# Swapping side chains on a nanobody against a Nocardia DUF6968 protein

A phenylalanine on a β-strand is the landmark of this site on the DUF6968 domain-containing protein from Nocardia. Around it lie several glycines, a loop methionine and a helix carrying both charged and aromatic side chains. The binder is a nanobody (VHH). All structures here are modelled, and every effect on binding is a computed judgment of the interface, not a measurement.

Target sequence: MVPTACSLALADLHASRHRVAGMTTWELGEPVATRELRKGENSVTVVFGKPQQAEGGGYYCPVRVDGIEADPTTRAIFGMDSVQALIEAMSFAGRVLEATGEYTFEGGPDLGFPRG

Starting nanobody: EVQLLESGGGEVQPGGSLRLSCAASGFTVSDYYVSWYRQAPGKQREWVSTISFIGSTWYAESVKGRFTISRDNAKNTLYLQMSSLRAEDTAVYYCAKIGYDSPPFDVDEPDYWGQGTLVTVKP

Predicted complex (target, then binder):
Amino acid sequence: MVPTACSLALADLHASRHRVAGMTTWELGEPVATRELRKGENSVTVVFGKPQQAEGGGYYCPVRVDGIEADPTTRAIFGMDSVQALIEAMSFAGRVLEATGEYTFEGGPDLGFPRG
Amino acid sequence: EVQLLESGGGEVQPGGSLRLSCAASGFTVSDYYVSWYRQAPGKQREWVSTISFIGSTWYAESVKGRFTISRDNAKNTLYLQMSSLRAEDTAVYYCAKIGYDSPPFDVDEPDYWGQGTLVTVKP
């Protein structure tokens, strides 16, 4: 198991979860788009923040999923400009959430995000 | 376990072309940012190019118009087609897998690296 940041608490539970670099905490910032999903009887909201210029070049779009955990983690999805970052973030959300098989949008398993 | 195996390096004359390959195992290349980096002797490793999971491609300014990143999902393989090669392109080239929360343009955050393949552009 590799102690890297992308597997925050995933590494061996008695080992580490890191990382040579410190973990970056991402702020959602100003929300610009949302999509409401279902997980069984529960309402779940995918929130996209305003894309922001990244340190070192390019842009990132914050993404958060609300309605599952009390303190959800925001992720940052990157692109070369703000439009690309937003497109990448929507595709990321779709790939990750559809892969679980646990979510529906408008009663169906296609969550309606771009696939590329 | 994740492995990345680069190949295709060698010597080439200025203006020449090479195609590098990176055979990946232990993960699906289309599910992540997958990138090429390079390190010239005595220099810091630098980002060269990235392909995103939806197939968008991005390039460092120094290689734009000369290098093309691509992938073959059936073979789980990443490629870098290099053309119009210059002496300053001489370096060990690395392919890398990058996590979603990591900037794909920085050298500091790839999850996994390959062993590298040497490209030498003769003077």
């Amino acid at each position: 198991m590799v102690p890297t940041a992308c597997s925050l608490a995933l590494a061996d539970l008695h080992a580490s979860r890191h990382r040579v670099a410190g973990m970056t905490t991402w702020e959602l910032g100003e929300p610009v788009a949302t999509r409401e999903l279902r997980k069984g009887e529960n309402s779940v909201t995918v929130v996209f923040g305003k894309p922001q210029q990244a340190e070192g070049g390019g842009y990132y779009c914050p993404v958060r999923v609300d309605g599952i955990e009390a303190d959800p983690t925001t992720r940052a999805i990157f692109g070369m400009d703000s439009v690309q970052a937003l497109i990448e973030a929507m595709s990321f959300a779709g790939r990750v959430l559809e892969a679980t098989g646990e979510y529906t949008f408008e009663g169906g398993p296609d969550l309606g995000f771009p696939r590329g | 376990e994740v492995q990345l195996l680069e190949s295709g390096g060698g010597e080439v004359q200025p203006g020449g072309s090479l195609r590098l390959s990176c055979a990946a195992s232990g993960f699906t290349v289309s599910d992540y940012y997958v990138s090429w980096y390079r390190q010239a002797p005595g220099k810091q490793r630098e980002w060269v190019s990235t392909i995103s999971f939806i197939g968008s491609t991005w390039y460092a300014e120094s290689v734009k118009g000369r290098f093309t990143i691509s992938r073959d999902n059936a073979k789980n393989t990443l490629y870098l087609q290099m053309s119009s090669l210059r002496a300053e392109d001489t370096a060990v080239y690395y392919c890398a897998k990058i996590g979603y929360d990591s900037p794909p343009f920085d050298v500091d955050e790839p999850d996994y690296w390959g062993q590298g393949t040497l490209v030498t552009v003769k003077p």

Numbering runs sequentially along each chain, not by an antibody scheme. Every swap is in the nanobody, and each mutant is built on and compared with the running best, initially the starting design.

## CDR1 and CDR2 across the strand and helix

S52→K + W58→Y is predicted to weaken binding greatly. In the starting CDR2, S52 hydrogen-bonds to E88 on the target helix, while W58 lies against the target's G79 and M80. The mutant cannot be placed reliably, so its contacts are unknown. Lysine complements glutamate in charge but may be too long here, although either swap could be responsible.

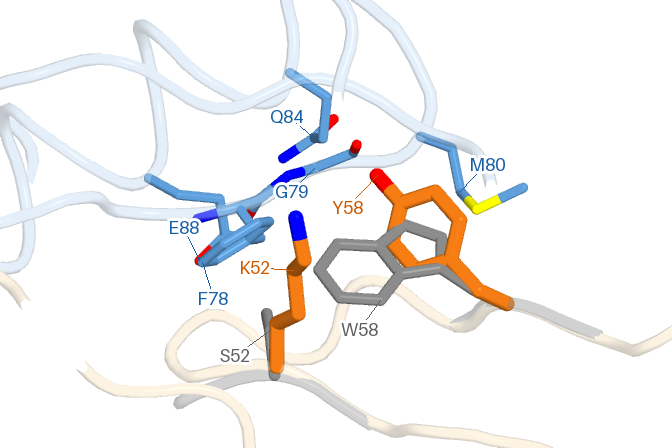
S52→K + W58→Y overlaid on the earlier pose near target G79, M80 and E88, with old side chains gray, new ones orange and target residues blue. Here and below, any dashes link polar atoms that lie close in one sampled model; some don't hold up in repeat predictions, and the text doesn't count them.

Y33→I ranks far worse. The CDR1 tyrosine hydrogen-bonds to the backbone of target F78, the landmark phenylalanine, and without it no dependable pose emerges. Isoleucine is shorter and has no hydroxyl, which suggests that reaching the strand with a polar group matters.

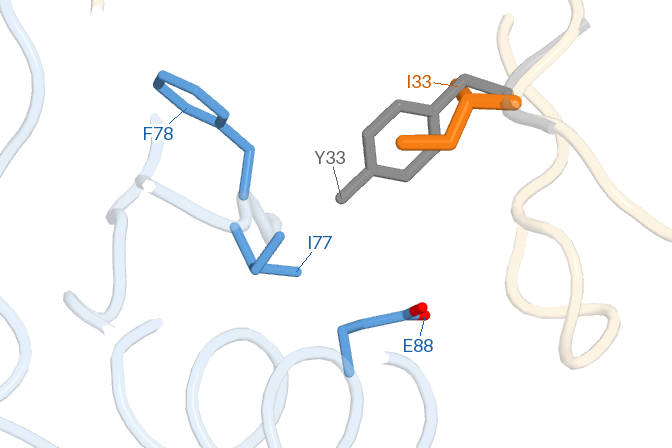
Y33→I overlaid on the earlier pose, beside target I77, F78 and E88.

D31→Y + D101→Y is expected to hurt. Both aspartates form salt bridges, D31 in CDR1 with target R95 and D101 in CDR3 with target R75, and D101 also hydrogen-bonds to the target's A76 backbone. The mutant's placement is uncertain. Losing charge pairing or adding bulky rings could explain the drop, and the starting design remains the running best.

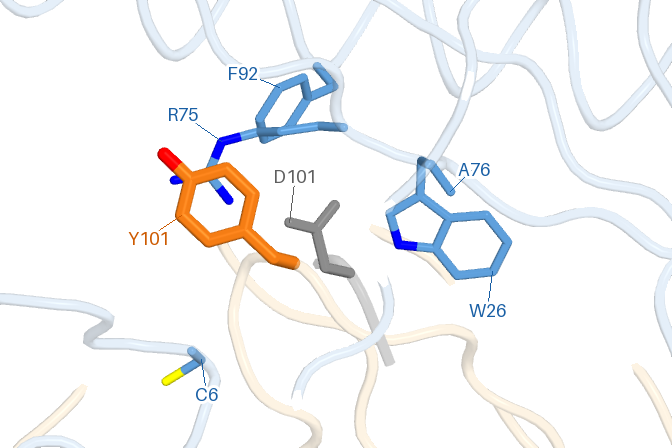
D101→Y overlaid on the earlier pose, near target W26, R75 and A76.

Y100→I + D111→E ranks better and becomes the running best. In CDR3, Y100 rests against target F92, whereas I100 touches both F92 and R75. The nanobody shifts, bringing its I54 against target S91. Position 111 makes no lasting contact with either side chain. A compact hydrophobe at 100 may let the surfaces settle together, but the swaps are not tested separately.

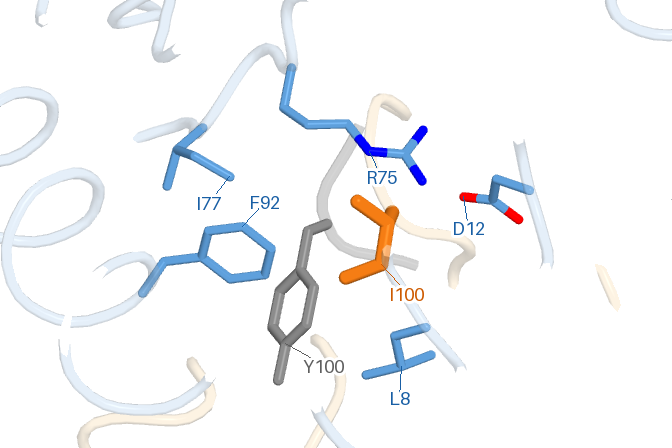
Y100→I with target R75, I77 and F92.

W58→M is predicted to be harmful and is dropped. The tryptophan at this stage covers target G79, M80 and E88. Methionine keeps G79 and M80 and trades E88 for Q84, but the pose moves and the nanobody's S56 loses its hydrogen bond to target Q84. A flexible chain may support CDR2 less well than a rigid ring.

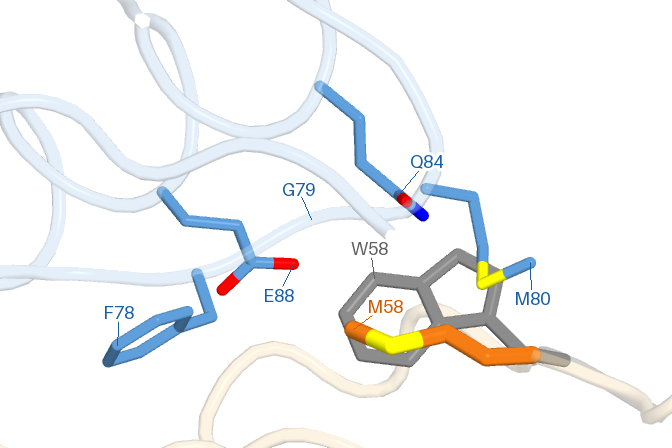
W58→M with target G79, M80, Q84 and E88.

## CDR3 along the strand, and its partners in the other loops

S52→T + D101→S is expected to help, and both swaps carry forward. T52 keeps the hydrogen bond to target E88 and, with its extra methyl group, also packs against it. S101 gives up the salt bridge to target R75 but retains the W26 contact and the A76 backbone bond, and now nestles against A76.

Elsewhere, the nanobody's Y33 gains packing with target F78 and E88, and its F53 with target I77. Its S56 loses the bond to target Q84, and its W58 leaves target E88. Closer packing plausibly outweighs these losses, though neither swap can take sole credit.

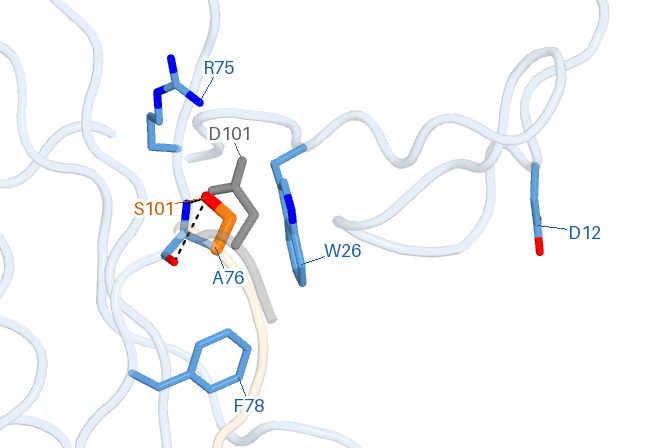
D101→S with target W26, R75 and A76.

T52→H + I100→D ranks far worse. T52 had bonded to target E88, and I100 had leaned on target R75 and F92, but the mutant yields no trustworthy arrangement to compare. Histidine may crowd a space suited to a small hydroxyl residue, and aspartate would be costly to shield from water beside a phenylalanine.

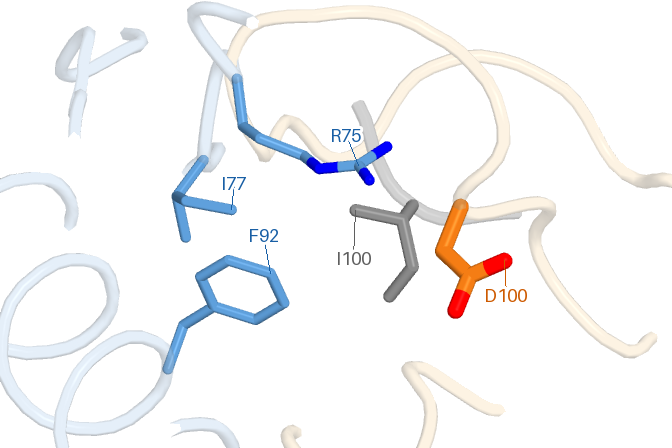
I100→D overlaid on the earlier pose, near target R75, I77 and F92.

P103→N is predicted to strengthen binding and joins the running best. Proline simply sits against target F78. Asparagine preserves that contact and adds a hydrogen bond to the backbone of target G57. Glycine leaves its backbone accessible to an amide, so the new bond is a likely explanation, although removing proline may also relax CDR3.

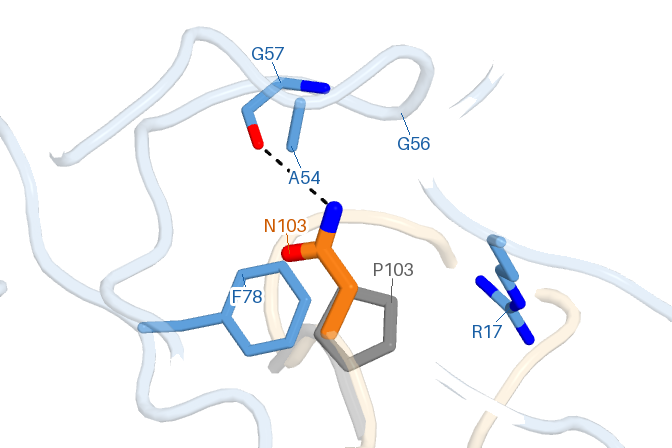
P103→N with target G56, G57 and F78.

With S101→Y, the design ranks worse. Serine touches target A76 and bonds to its backbone, while tyrosine instead reaches target L13, R75, I77 and F92. The nanobody's F53 also loses target I77, and its E109 loses a salt bridge to target R17. The ring's wider reach apparently fails to repay what it displaces.

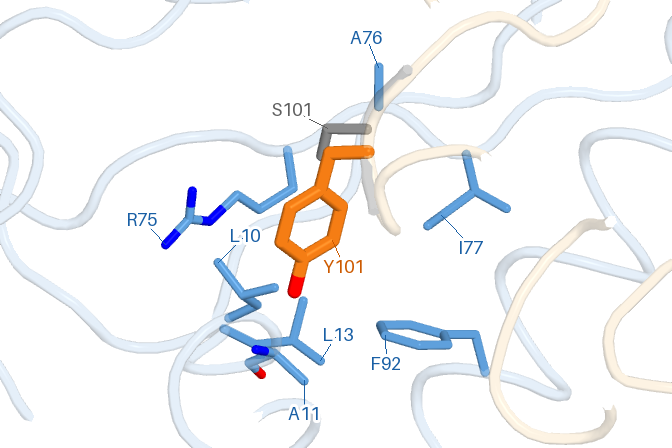
S101→Y, with the old binder overlaid on the new pose, near target L13, R75, A76, I77 and F92.

N103→E + F105→V is expected to hurt badly. In the running best, N103 bonds to target G57 and touches F78, while F105 spreads over target G57, G58, G79 and M80. No convincing pose is found for the mutant. Glutamate cannot donate a hydrogen bond as asparagine does, and valine may be too short to cover the glycine patch; either could account for the result.

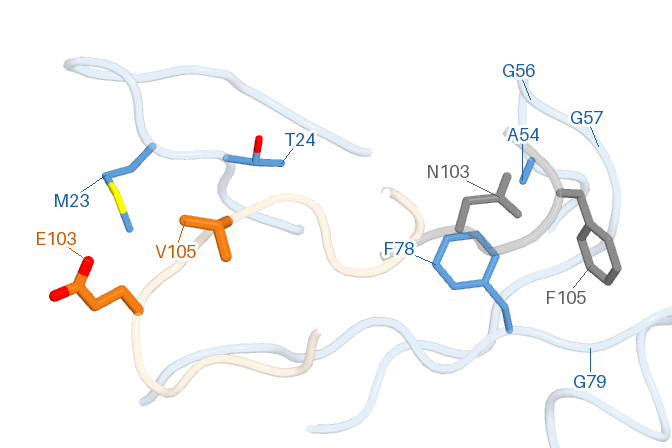
N103→E + F105→V overlaid on the earlier pose, near target G56, G57, F78 and G79.

F105→L + D106→N is predicted to be harmless but no improvement, so it is not kept. Leucine holds on to target G57 and M80 while releasing G58 and G79, and N106 only grazes target G56, where D106 had packed. The nanobody's S56 loses its bond to target E88, and its P104 loses target F78. The contacts alone do not explain the unchanged ranking, but leucine seems an adequate hydrophobe here.

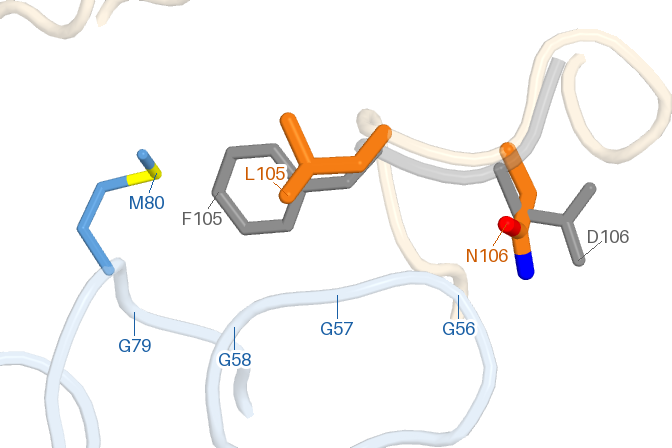
F105→L + D106→N with target G56, G57, G58, G79 and M80.

Y33→S + S101→D is predicted to weaken binding. Restoring aspartate recovers the salt bridge to target R75 and packing with W26, while keeping the A76 backbone bond. S33, however, has no stable contact, where tyrosine both packed against target F78 and bonded to its backbone. The nanobody's F53 also loses target I77. Tyrosine's removal is a reasonable suspect given Y33→I, though the aspartate may contribute.

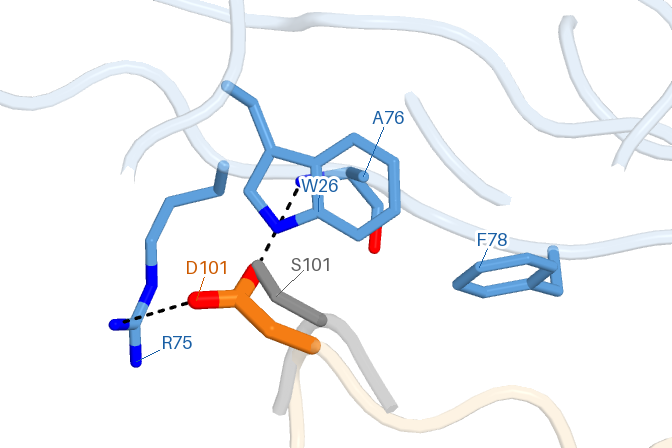
S101→D with target W26, R75, A76 and F78.

## Hydrophobic contacts around target M80 and F92

W58→Y on its own ranks worse. Tryptophan now spans target F78, G79, M80 and Q84. Tyrosine lets go of F78, keeps the rest and hydrogen-bonds to target E88. Further bonds appear from the nanobody's S101 backbone to target W26 and from its N103 to the target's E55 backbone. These may gain little over bonds to water, leaving the lost packing uncompensated.

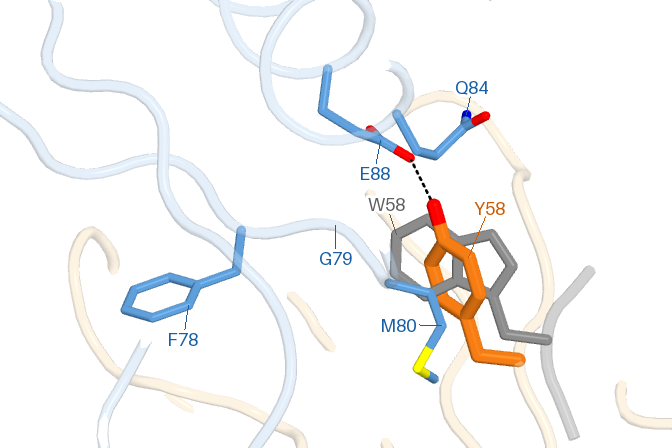
W58→Y with target F78, G79, M80, Q84 and E88.

W58→M + P110→V is predicted to be very harmful. Methionine touches target G79, M80, Q84 and E88 but misses F78, and neither residue at 110 contacts the target consistently. The pose shifts, separating the nanobody's I100 from target F92, removing its S101 packing with target A76 and breaking its E109 salt bridge to target R17. Methionine already ranked worse alone, and losing proline may additionally reshape CDR3.

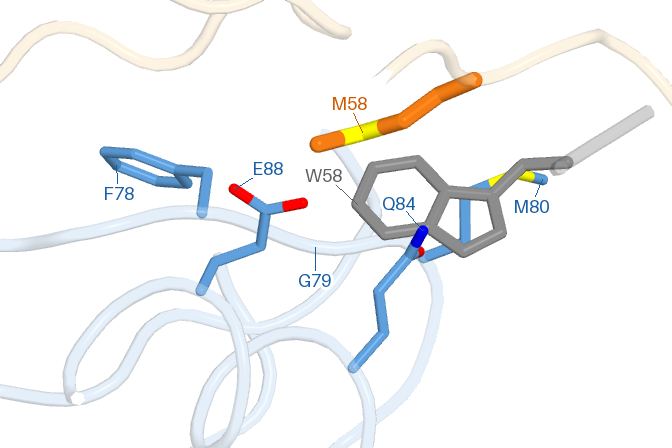
W58→M beside target F78, G79, M80, Q84 and E88.

I100→V ranks about level, and isoleucine stays. I100 at this point touches only target F92, while valine touches both F92 and R75. The nanobody's E109 gains a salt bridge to target R19, and its F53 loses target I77. Either branched hydrophobe appears to suit this spot.

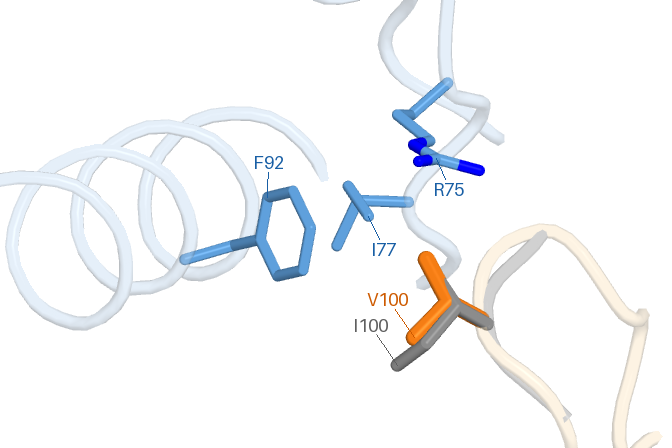
I100→V with target R75, I77 and F92.

S30→Y + W58→V is expected to make little difference and is not adopted. Of tryptophan's target contacts, valine keeps only M80. In CDR1, Y30 retains serine's backbone hydrogen bond to target R95 and adds packing against it. The nanobody's F53 also reaches target R95 and its I54 gains target I87 and P114, while its S56 loses the bond to target E88. These gains may offset a loss at 58, or valine may simply be tolerated there.

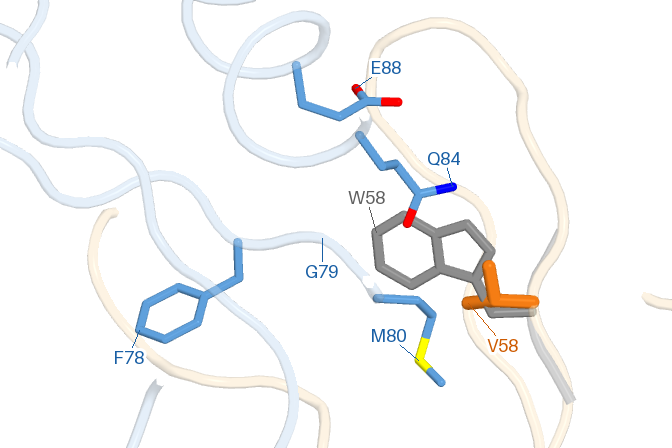
W58→V with target F78, G79, M80, Q84 and E88.

## The whole interface

The best design overall carries S52→T + Y100→I + D101→S + P103→N + D111→E. It ranks far better than the start, and its interface is predicted with confidence.

Final nanobody: EVQLLESGGGEVQPGGSLRLSCAASGFTVSDYYVSWYRQAPGKQREWVSTITFIGSTWYAESVKGRFTISRDNAKNTLYLQMSSLRAEDTAVYYCAKIGISSNPFDVDEPEYWGQGTLVTVKP

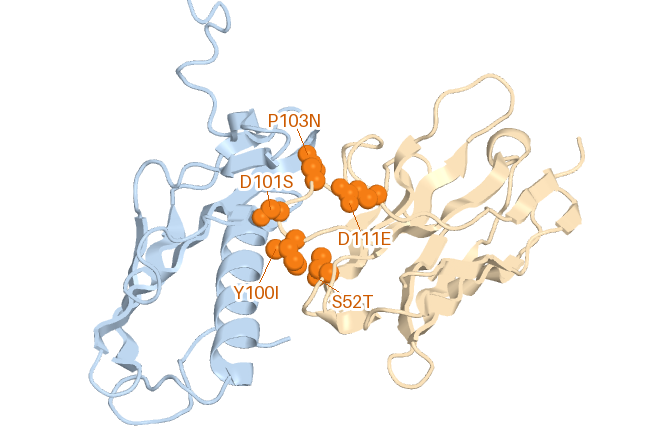
The final complex, with the target pale blue, the nanobody pale orange and side chains that differ from the start as orange spheres.

Along the target's strands, the predictions favor side chains that hydrogen-bond to exposed backbone: tyrosine at nanobody position 33 for target F78, a small polar residue at 101 for target A76, and asparagine at 103 for target G57. On the helix, they favor a small hydroxyl residue at 52 facing target E88, and isoleucine or valine at 100 against target F92. The nanobody's D31 pairs with target R95, and its F53 and I54 add packing, although none of these is tested alone.

Over the target's glycines and M80, the predictions favor broad hydrophobic cover. Tryptophan at 58 ranks above methionine and tyrosine, with valine keeping pace in a mutant that also carries Y30. Phenylalanine or leucine appears to serve at 105.

The clearest things to avoid, by these predictions, are replacing Y33 with a shorter side chain and putting a bulky ring at 101. Large residues at 52, acids at 100 or 103, and valine at 105 also look unfavorable, though that evidence comes only from paired swaps.